# Shaping a minibinder against a YdhG-like domain

An arginine projects from a helix of the target, a YdhG-like domain-containing protein from Bacteroidota. Its long side chain offers both a surface for packing and a charged tip for hydrogen bonding. Nearby lie methionines and aromatic rings, which a helical minibinder of 71 residues also covers. Every structure and binding effect described here is computed rather than measured.

Target sequence: MSISDYFLKQDEQRRSLMHAMHELIIKNDPTVTAAIGSMMGKEMIIYNDRGAFKYALAAVKDYMSLHLMPIYVDSKLRIRYMELLPGARFQKGCINFKDETAMPLQIVANLISDCSKIDMVAIREDYLKNKKKK

Starting binder: MTKKEERELLKKIMRKVLAKMKEKGGKPLTAEEVFNIAMKEGPEAYELGYKAYFILFGFTPEEAEKEIEDL

A model of the two together, with the target as the first chain:
């Protein structure tokens, strides 16, 4: 299944938003590559940065979900965007939303741009050196 | 779930990831594979998939085993 086929499977309202989200991700973090995969029992668009998982975008029965490793590892980034996206539901590593009012496209573009500046390898190395923290 | 219980559940997930890596001849698992392993431990383990992936990505089985022991 191609990414275009994935969009065509969505109802018309979701299709436009999912496509816009996808375009924002690849535009604002151009080092990622996108492919369809199956994660958590669901078909998703999965975005890898040089082989490492970074984002995923999914449409499920009752909502859409944007998964972001950067907001999982950087709680300050997550808290900042929780304040800027009050119509969405945040978990530590993902943002769940029902429509475009929850995800204003300029704010999402800024979120992805901020995520693109996070060096996941460096954060992981720092975590491993400092394992005595809780 | 307590912090101790969370740590033990994370170790359990990471050991299953390690076993799967060994089955694949030492190749690293994808995020898909790691999250699918985590989800089998129940709904409260969902977010531990992120942590397991974050800690283990890029490790050999030997490095992964060492890291699990050091948790």

The arginine is target Arg124, and it hydrogen-bonds to the backbone of binder Phe54, Ile55 and Phe57, where helix 3 runs into a loop. Earlier in that helix, binder Tyr50 reaches target His67 and Gly93. The binder's helix 2 lies against target Met39, Met40 and Phe53.

Each step mutates the template, meaning the best design so far, and is judged against it. All mutations are in the binder.

## Step 1. Ala31Leu, Tyr46Trp, Phe59Tyr and Glu67Asn

Together, these mutations are predicted to impair binding severely. The enlarged side chains all find new partners: Leu31 reaches target Met39, Trp46 reaches target Gln91, and Tyr59 hydrogen-bonds to target Glu125. However, neutral Asn67 gives up the salt bridge to target Lys131, and binder Asn36 loses its hydrogen bond to the backbone of target Met40. These losses may outweigh the added packing, though no single mutation can be blamed.

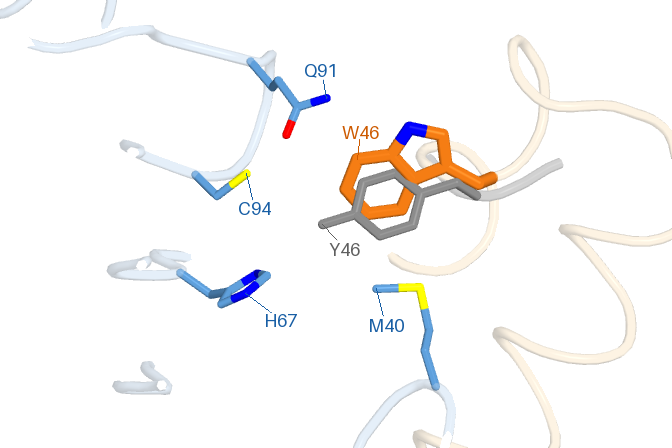
Tyr46Trp, with the old side chain gray, the new one orange, and target Met40, His67, Gln91 and Cys94 blue. Only one of the repeated predictions is pictured each time, with dashes for its possible hydrogen bonds; the text counts only contacts that most of the models share.

## Step 2. Glu32Val

Computed binding goes down with Glu32Val. In helix 2, the glutamate lies along target Gly37, Met39 and Ile46 and hydrogen-bonds to the backbone of target Ser38. Valine keeps the methionine and isoleucine contacts, but it is shorter and has no polar tip, which may explain the decline.

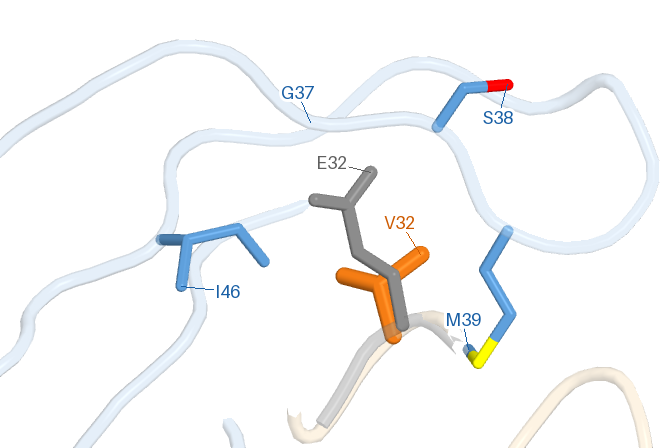
Glu32Val beside target Gly37, Ser38, Met39 and Ile46.

## Step 3. Glu32Ser, Phe35Tyr, Tyr50His and Phe57Glu

This variant is a far poorer predicted binder. The replaced residues span the interface, from target Met39 through His67 to Arg124. The variant cannot be placed reliably on the target, so its contacts are unknown. Disturbing several patches at once plausibly leaves too little to hold it.

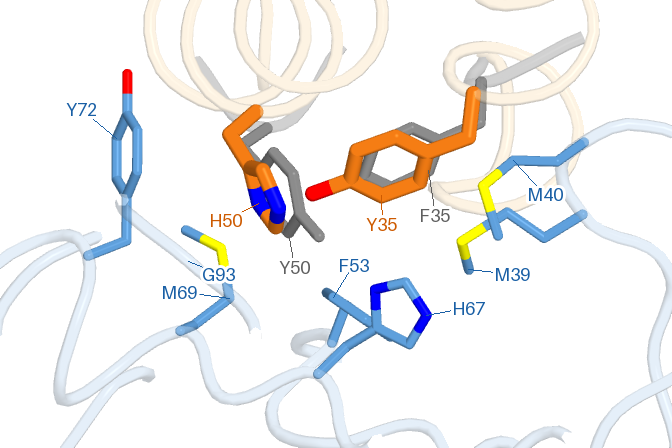
Tyr50His and Phe35Tyr, with target Met39, Met40, Phe53, His67 and Tyr72.

## Step 4. Ile55Glu

Ile55Glu is computed to be strongly unfavorable. Near the end of helix 3, isoleucine rests against target Tyr127 while its backbone accepts a hydrogen bond from target Arg124. Glutamate only grazes either residue. A nearby arginine might seem to invite an acid, but the charge apparently cannot replace the fit of the isoleucine.

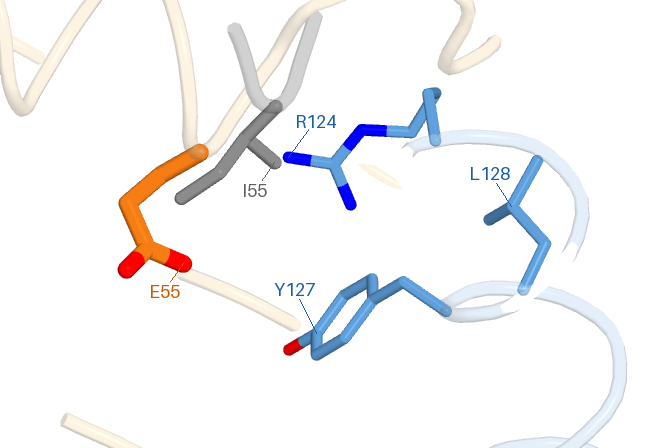
Ile55Glu near target Arg124, Tyr127 and Leu128.

## Step 5. Met39Gly, Phe54Met, Ile55Asn and Phe59His

The combination is predicted to impair binding. Binder Phe54 sits in a broad hydrophobic pocket, where methionine retains target Met69, Val73 and Met120 but loses Ile123, Arg124 and Tyr127. Gly39 and Asn55 keep only faint contact with the target, while His59 trades packing against target Arg124 for a hydrogen bond. The shared loss of nonpolar contact is a likely cause.

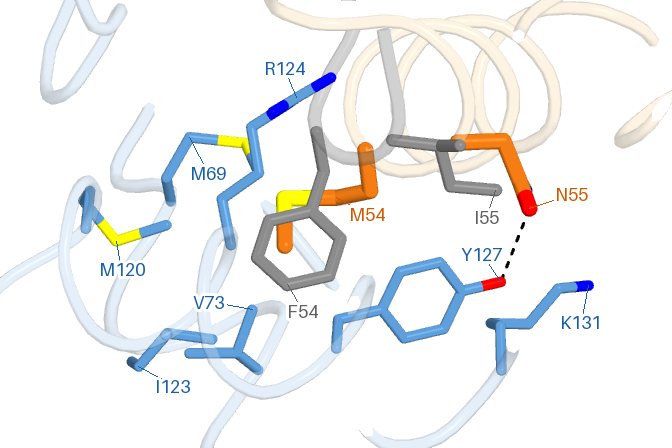
Phe54Met and Ile55Asn among target Met69, Val73, Met120, Arg124 and Tyr127.

## Step 6. Phe35Val, Leu56Phe, Phe59Leu and Leu71Met

With these mutations, computed binding goes down sharply. Val35 still touches target Met39 and Met40 but falls short of target Phe53, and binder Tyr50 loses its hydrogen bond to target Gly93. Leu59 stays against target Arg124, whereas Phe56 and Met71 hardly engage. Removing the ring at position 35 may contribute, although this step does not isolate it.

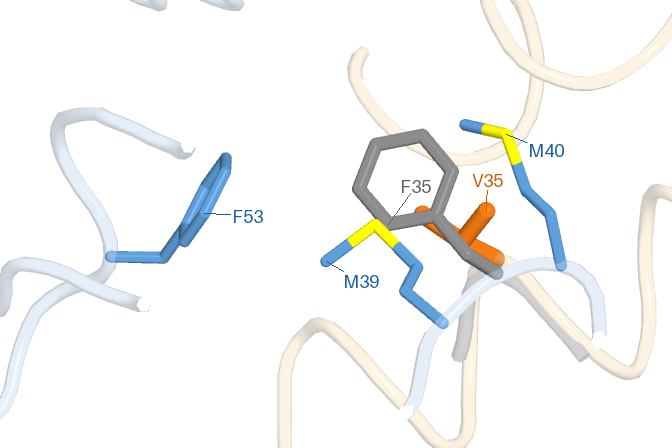
Phe35Val facing target Met39, Met40 and Phe53.

## Step 7. Asn36Phe, Glu47Asn, Tyr50Leu and Phe54Leu

This set is computed to be highly unfavorable. It removes the side chains that hydrogen-bond to target Met40, His67 and Gly93, along with the ring that fills the hydrophobic pocket. No dependable bound arrangement emerges, so any explanation rests on what was taken away.

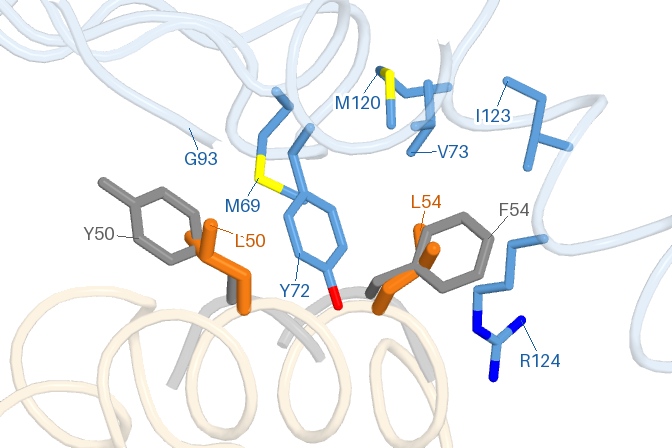
Tyr50Leu and Phe54Leu, with target Met69, Tyr72, Val73, Gly93 and Met120.

## Step 8. Phe35Ile

Phe35Ile alone gives a poorer predicted binder. Like valine, isoleucine keeps target Met39 and Met40 but misses target Phe53, and binder Tyr50 again loses its bond to target Gly93. The repeated pattern suggests that a short, branched side chain cannot bridge this patch as the ring does.

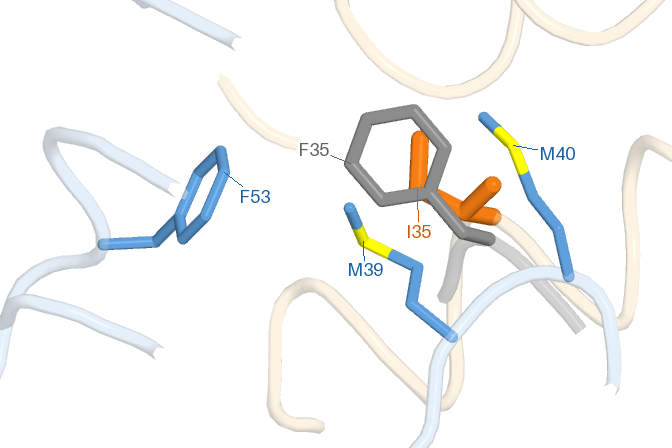
Phe35Ile beside target Met39, Met40 and Phe53.

## Step 9. Tyr50Phe

Tyr50Phe is predicted to impair binding. The ring remains against target Met69, Tyr72 and Gly93 and adds Cys94, but its hydrogen bonds to target His67 and the Gly93 backbone disappear. Since only a hydroxyl is removed, those bonds probably matter. Binder Tyr46 picks up a bond to the histidine without making up the difference.

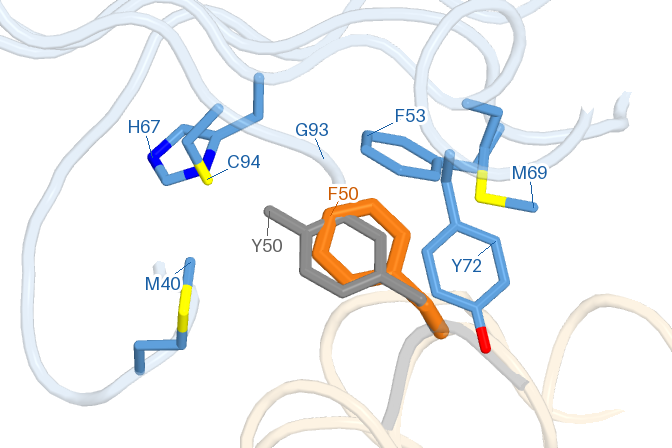
Tyr50Phe among target His67, Met69, Tyr72, Gly93 and Cys94.

## Step 10. Glu32Arg, Tyr50Ser, Phe54Trp and Phe57Tyr

Computed binding goes far down for this variant. The mutations reverse a charge beside target Ser38, remove the ring next to target Gly93, and enlarge rings that meet target Arg124. Its placement on the target is too uncertain to show which change does the damage.

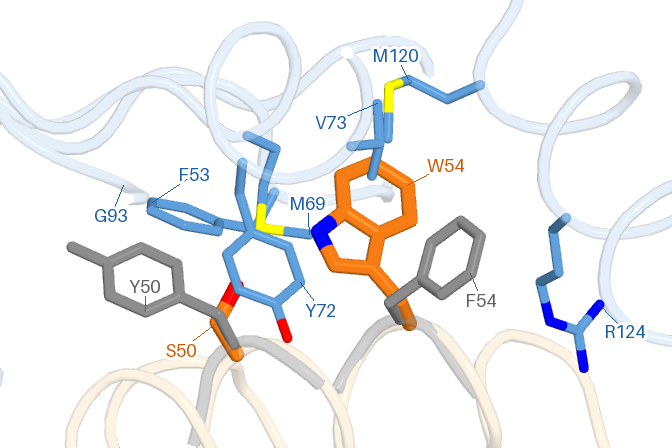
Phe54Trp and Tyr50Ser, laid onto the template's pose, with target Met69, Tyr72, Gly93, Met120 and Arg124.

## Step 11. Glu47Asp

Glu47Asp is predicted to improve binding. This helix 3 residue lies against target Lys92 both before and after, keeping its negative charge while losing a methylene group. Elsewhere, binder Phe57 gains contact with target Val121, and binder Phe54 loses its backbone bond to target Arg124. A shorter, less flexible acid may suit the lysine's loop, but the contacts do not clearly explain the gain. Asp47 enters the template.

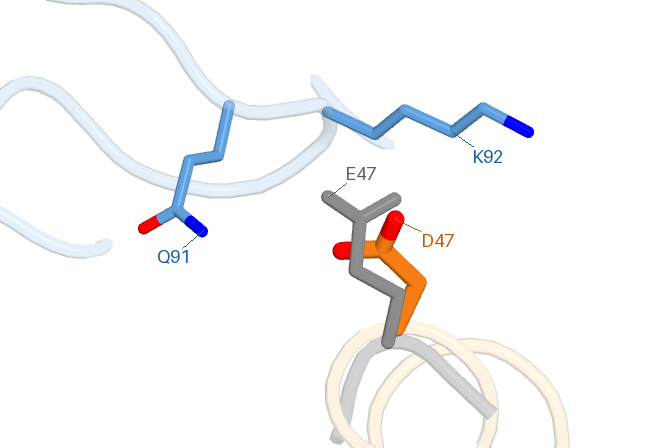
Glu47Asp next to target Gln91 and Lys92.

## Step 12. Tyr46Phe, Phe57Tyr, Phe59Met and Asp70Glu

These mutations leave computed binding essentially unchanged. Phe46 adds packing against target Gln91 and Cys94, while Tyr57 loses target Met120 and Val121, and Met59 loses target Arg124. Glu70 merely brushes target Lys131 and Lys132. Gains and losses may cancel, and the template stays as it is.

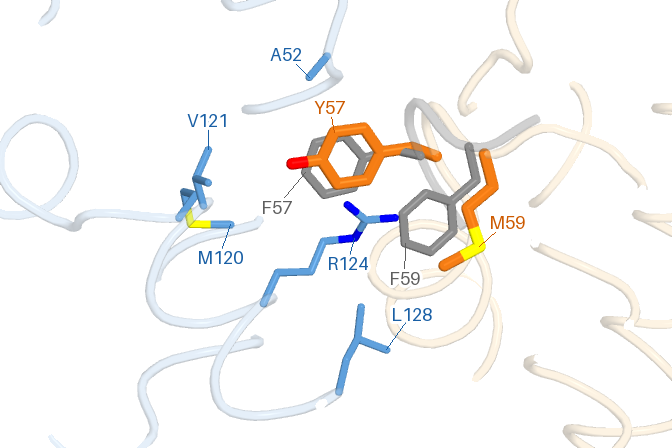
Phe57Tyr and Phe59Met, with target Ala52, Met120, Val121, Arg124 and Leu128.

## Step 13. Ile55Glu

Made now in the Asp47 template, Ile55Glu again gives a much poorer predicted binder. This time the glutamate hydrogen-bonds to target Tyr127, but the packing against that ring and the backbone bond to target Arg124 are gone. The new polar contact appears to be a poor exchange.

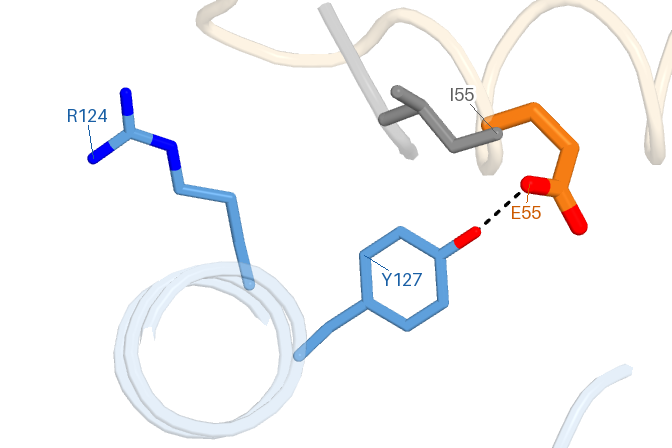
Ile55Glu beside target Arg124 and Tyr127.

## Step 14. Ile55Trp

Ile55Trp is predicted to impair binding greatly. Tryptophan lies against target Tyr127 and extends to Lys131, yet it too loses the backbone bond to target Arg124. Glutamate, asparagine and tryptophan all share this loss, which suggests that hydrophobicity is not enough: the side chain must also let the helix end sit against the arginine.

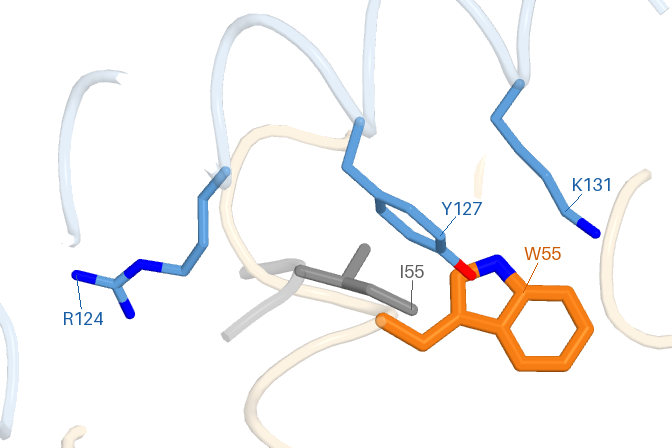
Ile55Trp with target Arg124, Tyr127 and Lys131.

## Step 15. Ala31Val, Tyr46Phe, Gly49Met and Phe57Tyr

This combination is computed to be favorable. Where alanine touches only target Phe53, Val31 also reaches target Met39 and Ile46. Phe46 shifts from target Met40 to Gln91 and Cys94, and Met49 just skims target His67. Tyr57 keeps target Ala52 and Arg124 while losing Met120 and Val121, and binder Phe54 regains its backbone bond to the arginine.

Tyr46Phe and Phe57Tyr also appear in the neutral step 12, so better hydrophobic filling by Val31 is an attractive explanation, though the accompanying mutations differ and none is isolated. All four join Asp47 in the template.

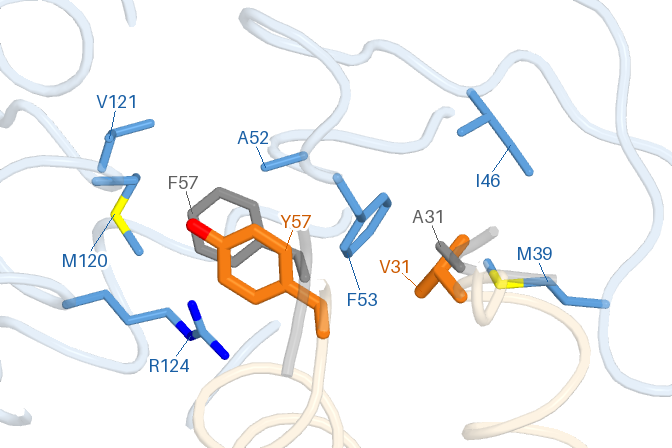
Phe57Tyr and Ala31Val, with target Met39, Ile46, Ala52, Phe53 and Arg124.

## Step 16. Gly58Ile

Computed binding goes down steeply with Gly58Ile. The loop glycine has no lasting contact with the target. Isoleucine does touch target Arg124, but binder Phe54 and Ile55 lose their backbone bonds to it. Glycine allows backbone angles that branched residues resist, so it probably shapes the turn that receives the arginine.

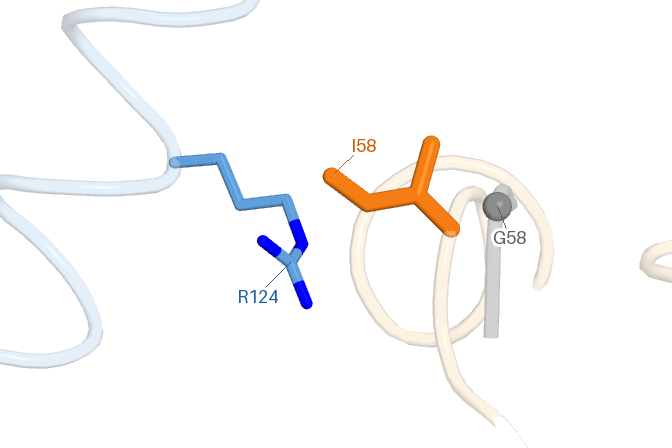
Gly58Ile beside target Arg124.

## Step 17. Tyr53Ile

Tyr53Ile yields a far poorer predicted binder. The helix 3 tyrosine both leans on target Phe53 and hydrogen-bonds to its backbone. Isoleucine keeps only the packing, and binder Tyr50 also loses its bond to target Gly93. Tyr53 may therefore help position the helix, though the roles of ring and hydroxyl are not separated here.

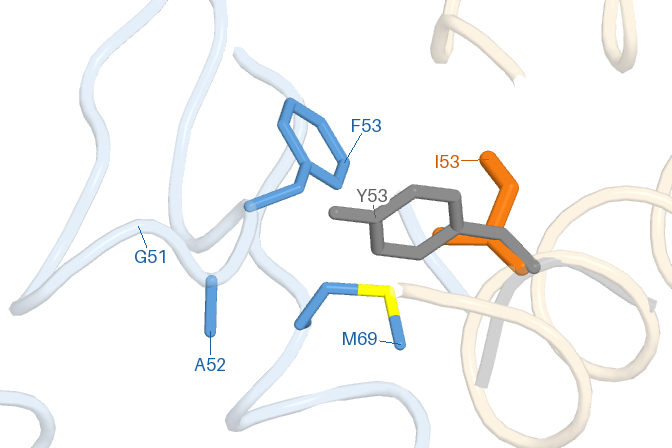
Tyr53Ile near target Gly51, Ala52, Phe53 and Met69.

## Step 18. Glu32Tyr

Glu32Tyr is computed to be unfavorable. Tyrosine retains target Ser38, Met39 and Ile46 and adds Gly37, but binder Val31 loses target Met39 and binder Phe54 loses target Val73. Both a smaller and a larger neutral residue fare worse than glutamate, suggesting a preference for its flexible, charged side chain. The original bond to target Ser38 cannot be the whole reason, since this template lacks it.

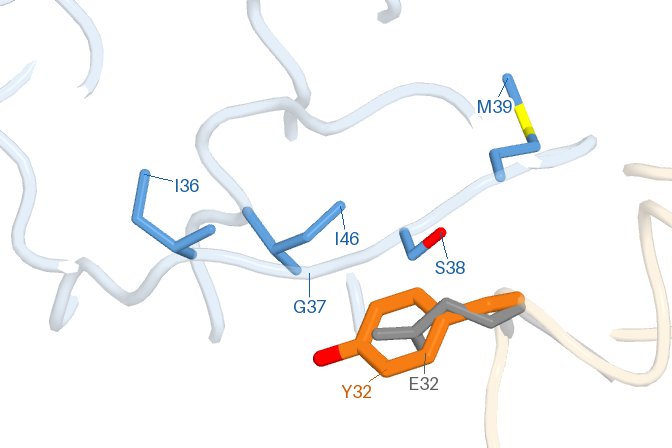
Glu32Tyr along target Gly37, Ser38, Met39 and Ile46.

## Step 19. Tyr57Pro

Tyr57Pro is predicted to impair binding severely. Tyrosine lies against target Ala52 and Arg124 and offers its backbone to the arginine, whereas the proline variant has no trustworthy modelled position. Proline removes the aromatic ring and restricts the backbone, and either change could upset this loop.

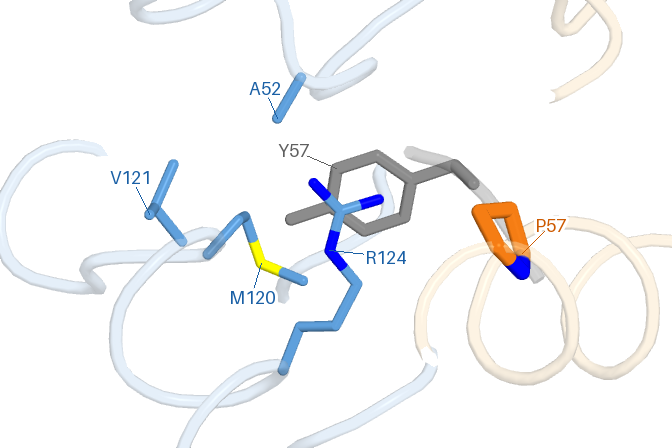
Tyr57Pro with target Ala52, Met120, Val121 and Arg124.

## The resulting design

The best design is the template from step 15, carrying Ala31Val, Tyr46Phe, Glu47Asp, Gly49Met and Phe57Tyr. It is a far better predicted binder than the starting design, and its interface is modelled with confidence.

Final binder: MTKKEERELLKKIMRKVLAKMKEKGGKPLTVEEVFNIAMKEGPEAFDLMYKAYFILYGFTPEEAEKEIEDL

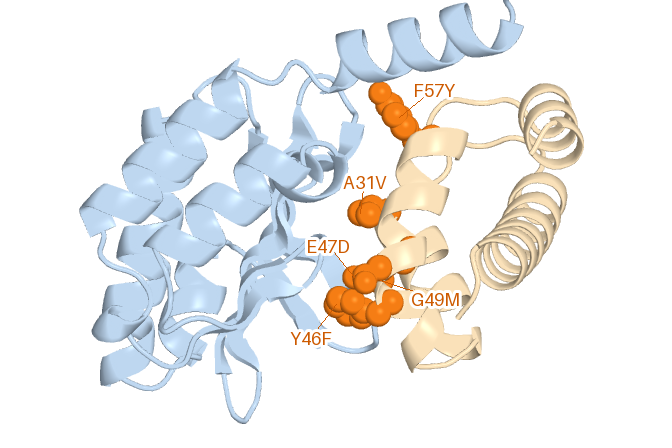
The final complex, with the target pale blue, the binder pale orange, and side chains that differ from the start as orange spheres.

## What this target wants from a binder

The predictions favor an aromatic face on helix 3. Binder Tyr50 hydrogen-bonds to target His67 and Gly93, binder Tyr53 to the backbone of target Phe53, and binder Phe54 fills the pocket around target Met69 and Met120, although it is never mutated alone. They also favor a helix end that presents its backbone to target Arg124, with isoleucine at binder position 55, phenylalanine or tyrosine at 57, and glycine at 58.

On helix 2, the preferred residues are phenylalanine at 35 and glutamate at 32. Aspartate is favored over glutamate at 47, beside target Lys92, while binder Val31, Phe46, Met49 and Tyr57 are supported only as a group.

The changes to avoid, by these predictions, are removing the hydrogen-bonding groups at 50 and 53, shrinking the ring at 35, putting an acid or a bulky ring at 55, and stiffening the loop at 57 or 58. Added packing tends not to compensate when it costs hydrogen bonds to the backbone of either partner.